User: The target is a receptor protein serine/threonine kinase from Eumetazoa; the sequence may be only one domain of it. The binder is a 92-residue minibinder.
Target sequence: MAPEVLDNALDCRNFAAFKMADMYSFGLVLWEITRRCISDETGLSEEHQVPYFEMLPVDPSFEEVKEVVLTENRRPLVPSRWYKDKPLQTMAKLMTGCWVSHPAARLKALRVQKTLNKLKKAMEFTDKQHKLPRFSAKPRYSV
Starting binder: QRFEFRTFMSRRFLFRNFLRRFLLTFRPILPEAISLENQLEAIQVLAAMIEVIHERDESRGEDEEEEDEAAAFFERAFREAIDAFRRFLRRR

Predicted structure:
Amino acid sequence: MAPEVLDNALDCRNFAAFKMADMYSFGLVLWEITRRCISDETGLSEEHQVPYFEMLPVDPSFEEVKEVVLTENRRPLVPSRWYKDKPLQTMAKLMTGCWVSHPAARLKALRVQKTLNKLKKAMEFTDKQHKLPRFSAKPRYSV
Amino acid sequence: QRFEFRTFMSRRFLFRNFLRRFLLTFRPILPEAISLENQLEAIQVLAAMIEVIHERDESRGEDEEEEDEAAAFFERAFREAIDAFRRFLRRR
């Protein structure tokens, strides 16, 4: 739940406010998915976890969520591994831009879409160059 | 075309359904590590659908009746989507 919703500050009559809250939720989805992504650099991934698993108990109450997200202004932790892999670094920038505290400062869907398109093209270009055999993500279970 | 990107009610239900459908599609495969390239295509589809919904909402946001109904449905749908997201994550 976006911070402004937890704080009951969402302007329900403003469609722009709904769009900003949507982007917060999308950022959490990006985080959860990216944990399972294998990079060309390491072949590693993180275990599947729910957003805020390090900071909240299983099945947290509304007040527990409000304390962490709104009062403490905490967000899911971004693994340091992601910053060592350029594509994963791009994902980290997207999700953090989606969940900034100020709703109006959050990335918009069009910006995210453009960034993802650019990332996809960059990955396709590298593949077409036939530079090196990619070290593979063959060990699916070893990490 | 069909139901998908029309009316203010459809926009609110579409976002909730897209989020739910996206989570239902991806959560079963999340236990397995997978390439970013494969996930990227699915993520791009979701981002594009959100953008379409958001753009239609901006172009039609002056309907007074739509505003009241949209506010009520969006608040409920968004809260339910977040709660469903939390519940779904925990059942995994």
What does the binding site look like?

Expert: It is mostly helical. Target residues F26, V29, I33 and L116 offer greasy surface, while D22, E32, K19 and K120 add charge. Loop residues such as C37, I38 and H48 border it. The binder's third helix, roughly L36 to D57, makes most of the contacts, helped by its second helix and the loop between them. Every structure here is a computer prediction, and each verdict on binding rests on scores from those predictions, not on measurement.

User: Start with E41→K. Binder E41 sits on the third helix and forms a salt bridge with target K120. I'd welcome your opinion on whether this mutation pushes the predicted affinity up or down.

Expert: Neither direction, it seems, so the prediction leaves the starting design as the current lead. K41 has no lasting contact with the target, and the binder shifts. Lysine facing lysine would repel, so losing the salt bridge makes sense; the shift may compensate.

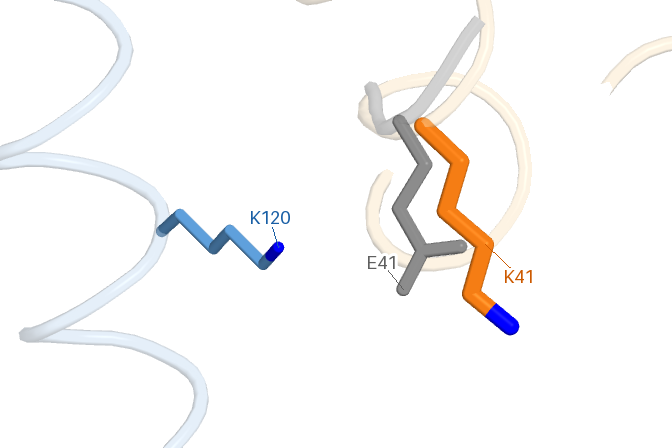
Close-up of E41→K, with the old side chain gray, the new one orange and the target's K120 blue. In every panel, a dashed line is a polar contact in that particular model; the discussion ignores those that don't recur across predictions.

User: Next, Q44→F/E51→A/E66→Q/R90→K. Binder Q44 rests against target L116 and hydrogen-bonds to N117; E51 lies against A109 and L110; E66 and R90 touch nothing consistently. Is predicted binding preserved, improved or reduced?

Expert: Preserved, by the prediction, and the current lead stays. F44 now reaches target Q113, L116 and N117, while A51 keeps only A109. Perhaps the broader aromatic contact offsets the lost hydrogen bond and the trimmed E51, but the mutations came together, so their effects can't be separated.

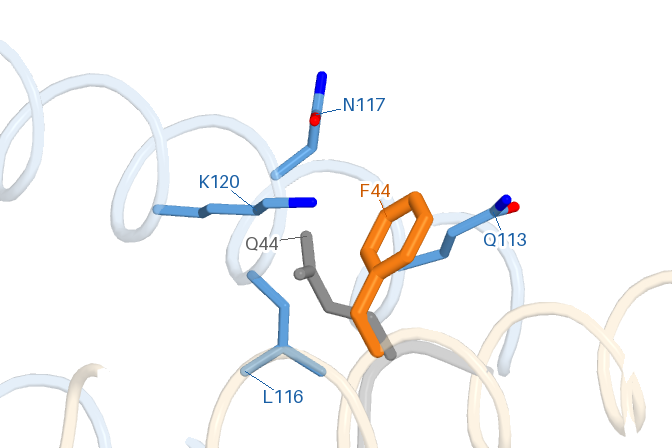
Close-up of Q44→F beside target residues Q113, L116, N117 and K120.

User: Now F15→M. Binder F15, on the second helix, lies against target D22. Should this variant be considered a predicted downgrade from the current lead?

Expert: No, essentially a lateral move in the predictions; F15 stays. M15 only grazes D22, and the binder shifts. Both side chains are large and nonpolar, which may be why swapping them gains little beside an acidic residue.

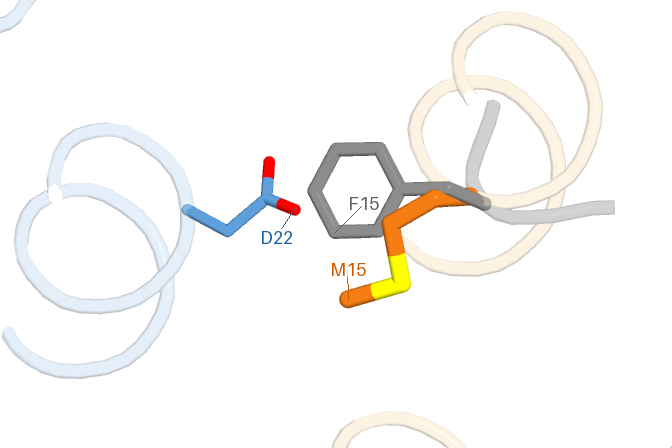
Close-up of F15→M beside target residue D22.

User: What about F15→V at the same position, again replacing the phenylalanine that lies against target D22? What is the expected binding outcome?

Expert: Probably improved binding, and by a large margin. This design becomes the current lead, so V15 is carried forward. V15 still touches D22, the pose shifts, and binder L19 gains contact with target F26, although the E41–K120 salt bridge disappears. A plausible reading is that valine's smaller size suits this spot better than bulky phenylalanine or long methionine, but the shift makes that uncertain.

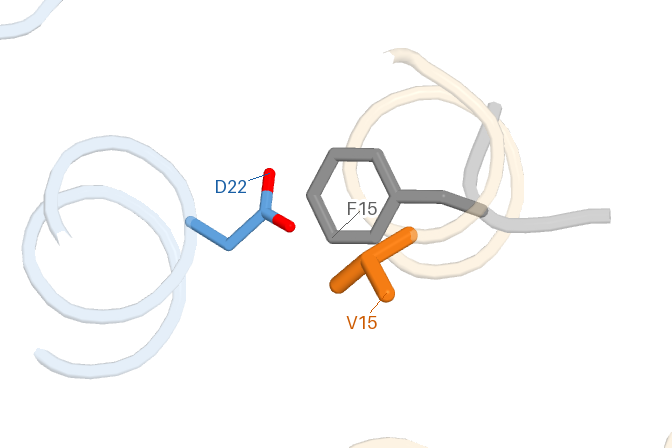
Close-up of F15→V beside target residue D22.

User: From that lead, take L36→A/E41→D/E51→D. Binder L36 nestles among target C37, P87, M91 and M123; E41 now has no lasting contact; E51 lies against A109 and L110. Characterise the predicted effect.

Expert: Unfavourable: binding is predicted to suffer, so none of the three is kept. A36 merely brushes target D40, and D51 hydrogen-bonds to Q113 instead of covering A109 and L110. V15 also loses D22 as the pose shifts. Alanine's small side chain probably leaves the greasy pocket underfilled, though the combined design can't prove L36→A is to blame.

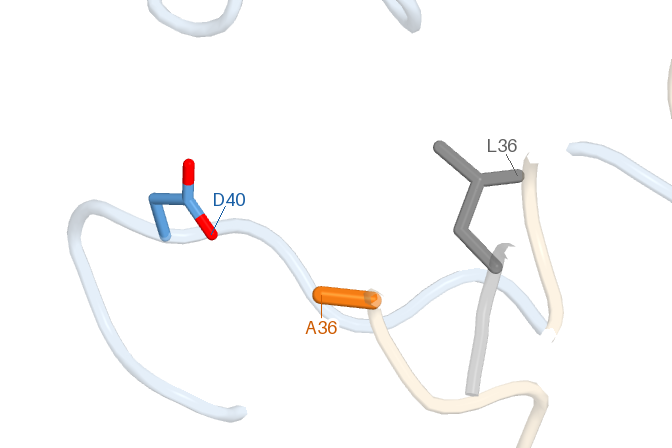
Close-up of L36→A near target residue D40, with the old binder laid onto the new pose.

User: Consider R12→H. Binder R12, in a loop, lies against target F15 and F18. What consequence does it have for predicted binding?

Expert: None; predicted binding is unchanged, and R12 stays in the current lead. H12 keeps F18 and adds a hydrogen bond to D22, but loses F15. Both side chains are polar and able to sit beside an aromatic ring, which may explain the even trade.

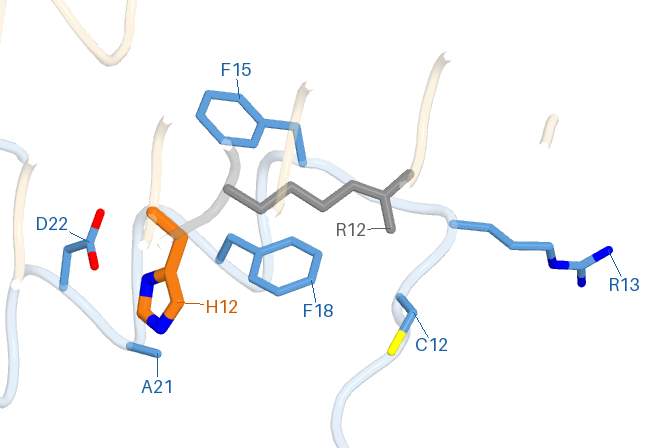
Close-up of R12→H, with target residues including F15, F18 and D22.

User: Then F22→I. Binder F22, on the second helix, only just meets target I33 in the current lead. Does the mutation push predicted affinity up or down?

Expert: Down, according to the prediction, so F22 stays. I22 makes no lasting contact, and binder R12 loses target F15. Isoleucine lacks the aromatic ring and its reach, which may matter here, but such a light original contact doesn't fully explain the loss.

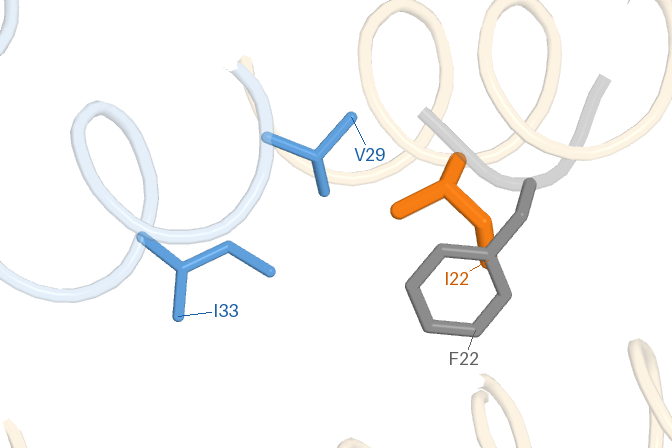
Close-up of F22→I near target residues V29 and I33.

User: How about A33→G? Binder A33 sits in the loop before the third helix, against target I38. Is predicted binding preserved, improved or reduced?

Expert: Preserved, as far as the prediction shows; the lead keeps A33. G33 makes only glancing contact with target R36 and I38. Alanine's side chain is a single methyl group, so there was probably little contact to lose.

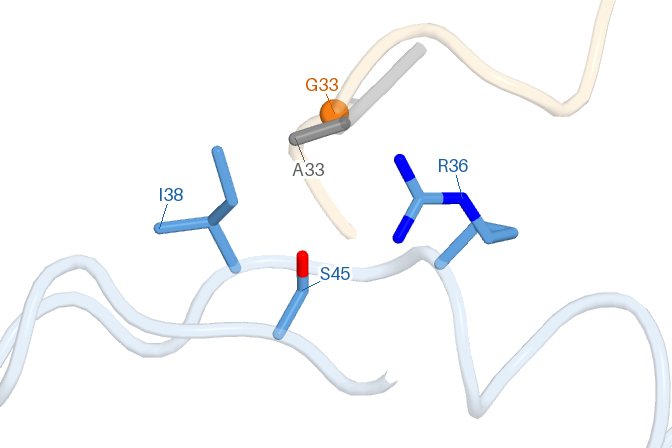
Close-up of A33→G near target residues R36, I38 and S45.

User: Returning to L36, which still sits among target C37, P87, M91 and M123: is L36→D a predicted downgrade from the current lead?

Expert: Yes, a downgrade, and a large one. L36 is retained. The prediction no longer settles on a dependable binding arrangement, so new contacts can't be read from it. A charged aspartate is a poor match for a mostly greasy pocket, the likeliest reason for the failure.

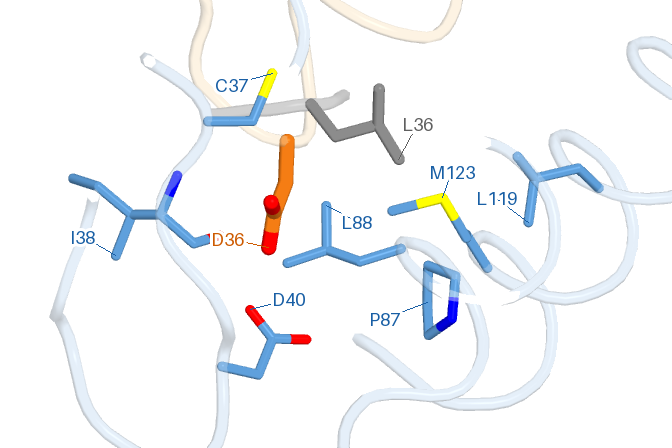
Close-up of L36→D laid onto the earlier design's pose, near target residues including C37, P87 and M123.

User: Its neighbour is binder E37, which touches target M123 but also sits near D127, a like charge. What is the expected binding outcome of E37→I?

Expert: Probably much diminished binding, so E37 stays. Again the model finds no trustworthy placement for the binder. Removing a negative charge near D127 might have been expected to help, so the listed contacts don't explain this result.

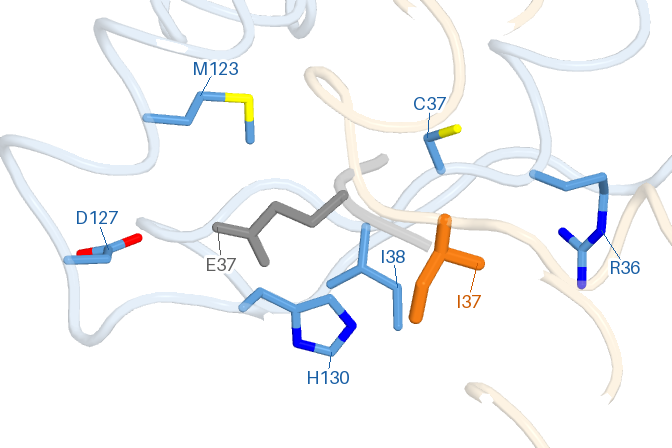
Close-up of E37→I laid onto the earlier design's pose, near target residues including M123 and D127.

User: Now H54→V. Binder H54, on the third helix, lies against target K19, D22 and M23 and hydrogen-bonds to D22. Characterise the predicted effect.

Expert: Unfavourable: binding is predicted to suffer badly, and H54 remains. No reliable bound pose emerges. Valine's side chain cannot hydrogen-bond, so losing the polar link to D22 is a reasonable explanation.

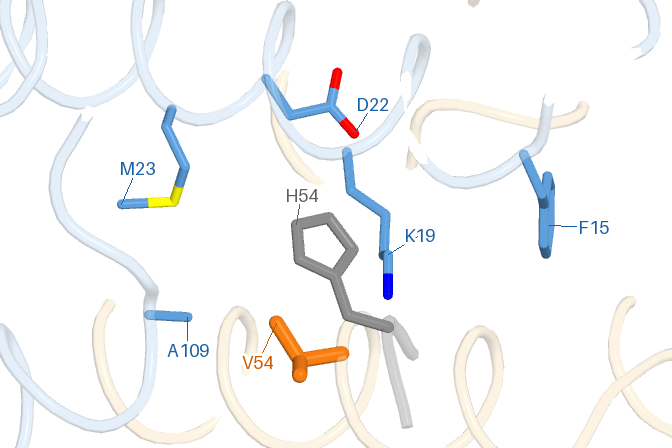
Close-up of H54→V near target residues including K19, D22 and M23.

User: What consequence does N38→Y have for predicted binding? Binder N38 has no lasting contact with the target in the current lead.

Expert: None; the prediction is unchanged, and N38 stays. Y38 finds no lasting contact either, consistent with the flat result. Elsewhere, binder L40 gains L116 and I43 gains L30, without a predicted benefit.

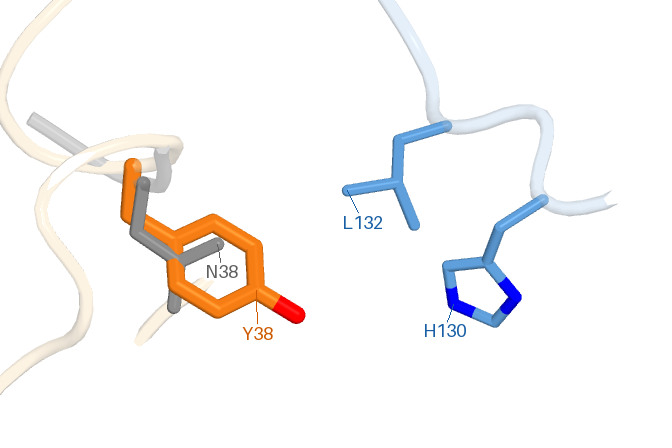
Close-up of N38→Y near target residues H130 and L132.

User: Try R11→Y. Binder R11, on the first helix, has no lasting contact. Does this push predicted affinity up or down?

Expert: Up, in the prediction. This design becomes the current lead, carrying Y11 alongside V15. Y11 lightly meets target F15, and binder F22 now rests against V29. An aromatic side chain is a natural companion for F15, though so light a touch may not be the whole story.

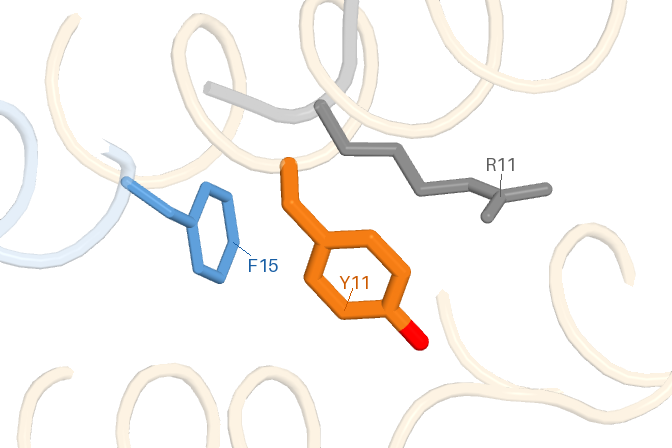
Close-up of R11→Y near target residue F15.

User: Binder D57, near the end of the third helix, also lies against target F15. With D57→F, is predicted binding preserved, improved or reduced?

Expert: Improved, by the prediction, and F57 joins the current lead. F57 keeps the contact with F15, while binder A47 loses Q113. Replacing a charged side chain with an aromatic one probably suits the phenylalanine opposite.

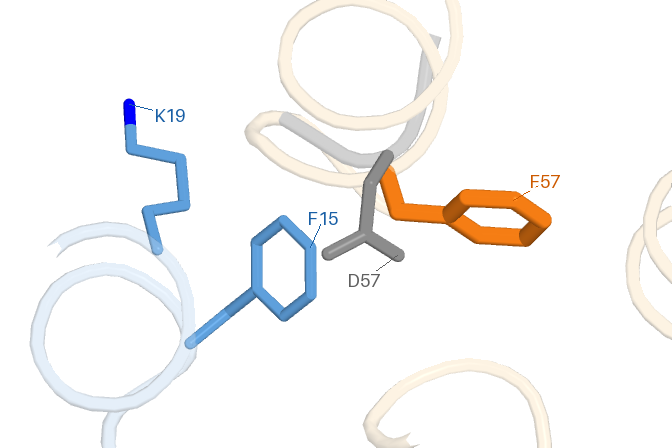
Close-up of D57→F near target residues F15 and K19.

User: Back to binder E37, still touching target M123 and close to D127. Is E37→L a predicted downgrade from the current lead?

Expert: Yes, a downgrade, and again a large one; E37 is kept. The model can't place this variant dependably. Two greasy replacements have now failed here, suggesting that the position needs something they lack, such as polarity or charge, but the contacts don't show why.

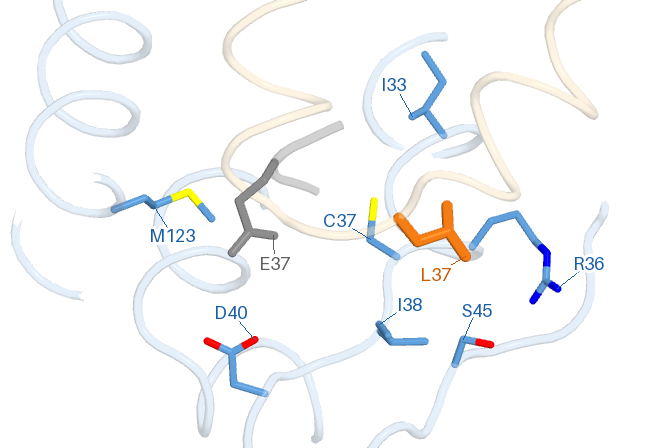
Close-up of E37→L laid onto the earlier design's pose, near target residues including C37, I38 and M123.

User: Next comes F5→P/Q39→V/R79→D. None of these three binder residues has a lasting target contact in the current lead. What is the expected binding outcome?

Expert: Probably improved binding. All three mutations move into the current lead. V39 lightly meets target I33 and C37, a sensible pairing of nonpolar neighbours, while P5 and D79 still touch nothing consistently. The gain belongs to the set, since no variant tests them separately.

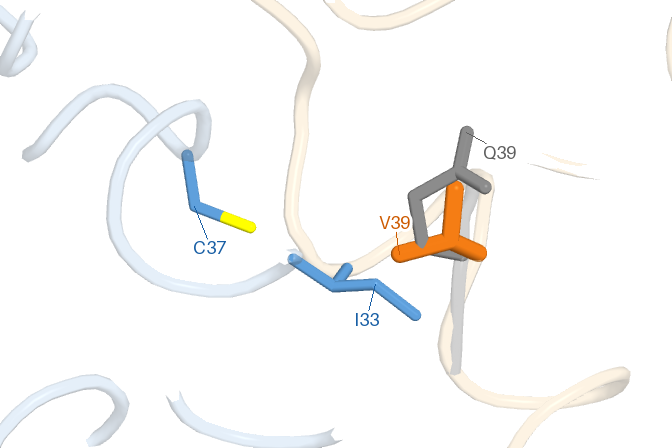
Close-up of Q39→V near target residues I33 and C37.

User: And Q1→P, at the binder's very first residue, which has no lasting target contact? Characterise the predicted effect.

Expert: Neutral: predicted binding is unaltered, and Q1 stays. P1 doesn't contact the target consistently either, so little change is unsurprising.

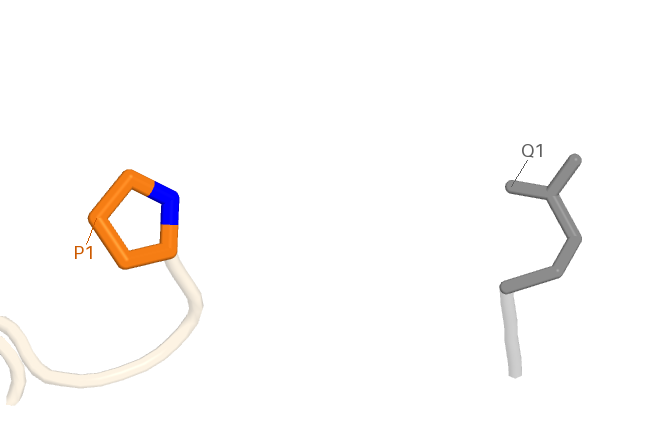
Close-up of Q1→P with the old binder laid onto the new pose, where no target residue is close enough to be drawn.

User: Consider F8→L/I34→L/I43→A/Q44→Y. Binder F8 has no lasting contact; I34 pairs backbone to backbone with target R36 and I38 and touches R36 and C37; I43 meets L116; Q44 touches L116 and K120 and hydrogen-bonds to N117. What consequence is predicted?

Expert: Binding is predicted to become stronger, so all four are carried forward. Y44 spreads across target Q113, L116, N117, K120 and R134. A43 keeps L116, and L34 keeps its backbone pairing and R36. The larger aromatic surface at Y44 may contribute, but the four changes can't be ranked individually.

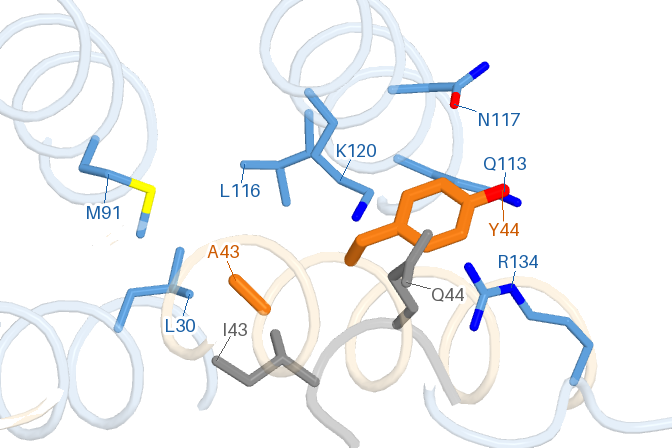
Close-up of Q44→Y/I43→A near target residues including Q113, L116, K120 and R134.

User: Which design finishes as the overall best, and what does this target want from a binder?

Expert: The design just described, which is predicted to bind far better than the start.
Final binder: QRFEPRTLMSYRFLVRNFLRRFLLTFRPILPEALSLENVLEAAYVLAAMIEVIHERFESRGEDEEEEDEAAAFFERAFDEAIDAFRRFLRRR

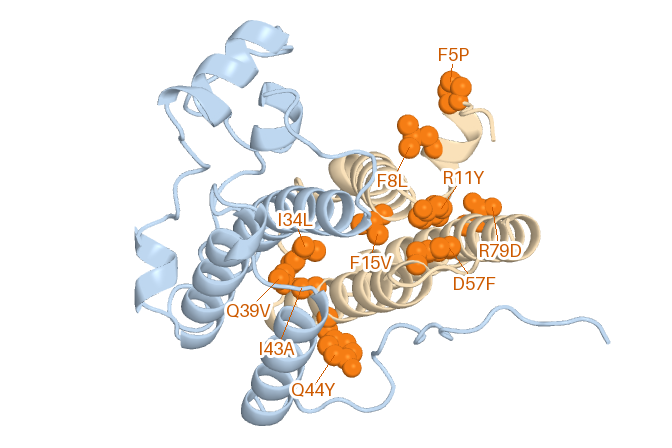
The whole final complex, with the target pale blue, the binder pale orange and the side chains that differ from the start shown as orange spheres.

The predictions favor a greasy third helix with a few well-placed polar groups. At binder position 36, keep leucine for the pocket around target C37, P87 and M123: aspartate fails badly, and alanine appears only in a losing combination. At 54, keep histidine for its hydrogen bond to D22; valine is strongly disfavored. At 37, keep glutamate and avoid isoleucine or leucine, even though the reason is unclear.

Around target F15, aromatic side chains at binder positions 11 and 57 are favored. Position 15, beside D22, prefers compact valine to phenylalanine or methionine, while 22 favors phenylalanine over isoleucine. Tyrosine at 44 and valine at 39 look promising, but each arrived with other mutations, and phenylalanine at 44 brought no net gain in its own combination. Positions 1, 12, 33 and 38 tolerated the single changes tried, so they seem less decisive. The final model also shows salt bridges from binder R27 to target E32 and from E58 to K19; neither was tested by mutation, so preserving them is a cautious choice. Whether any of these designs really binds remains unknown.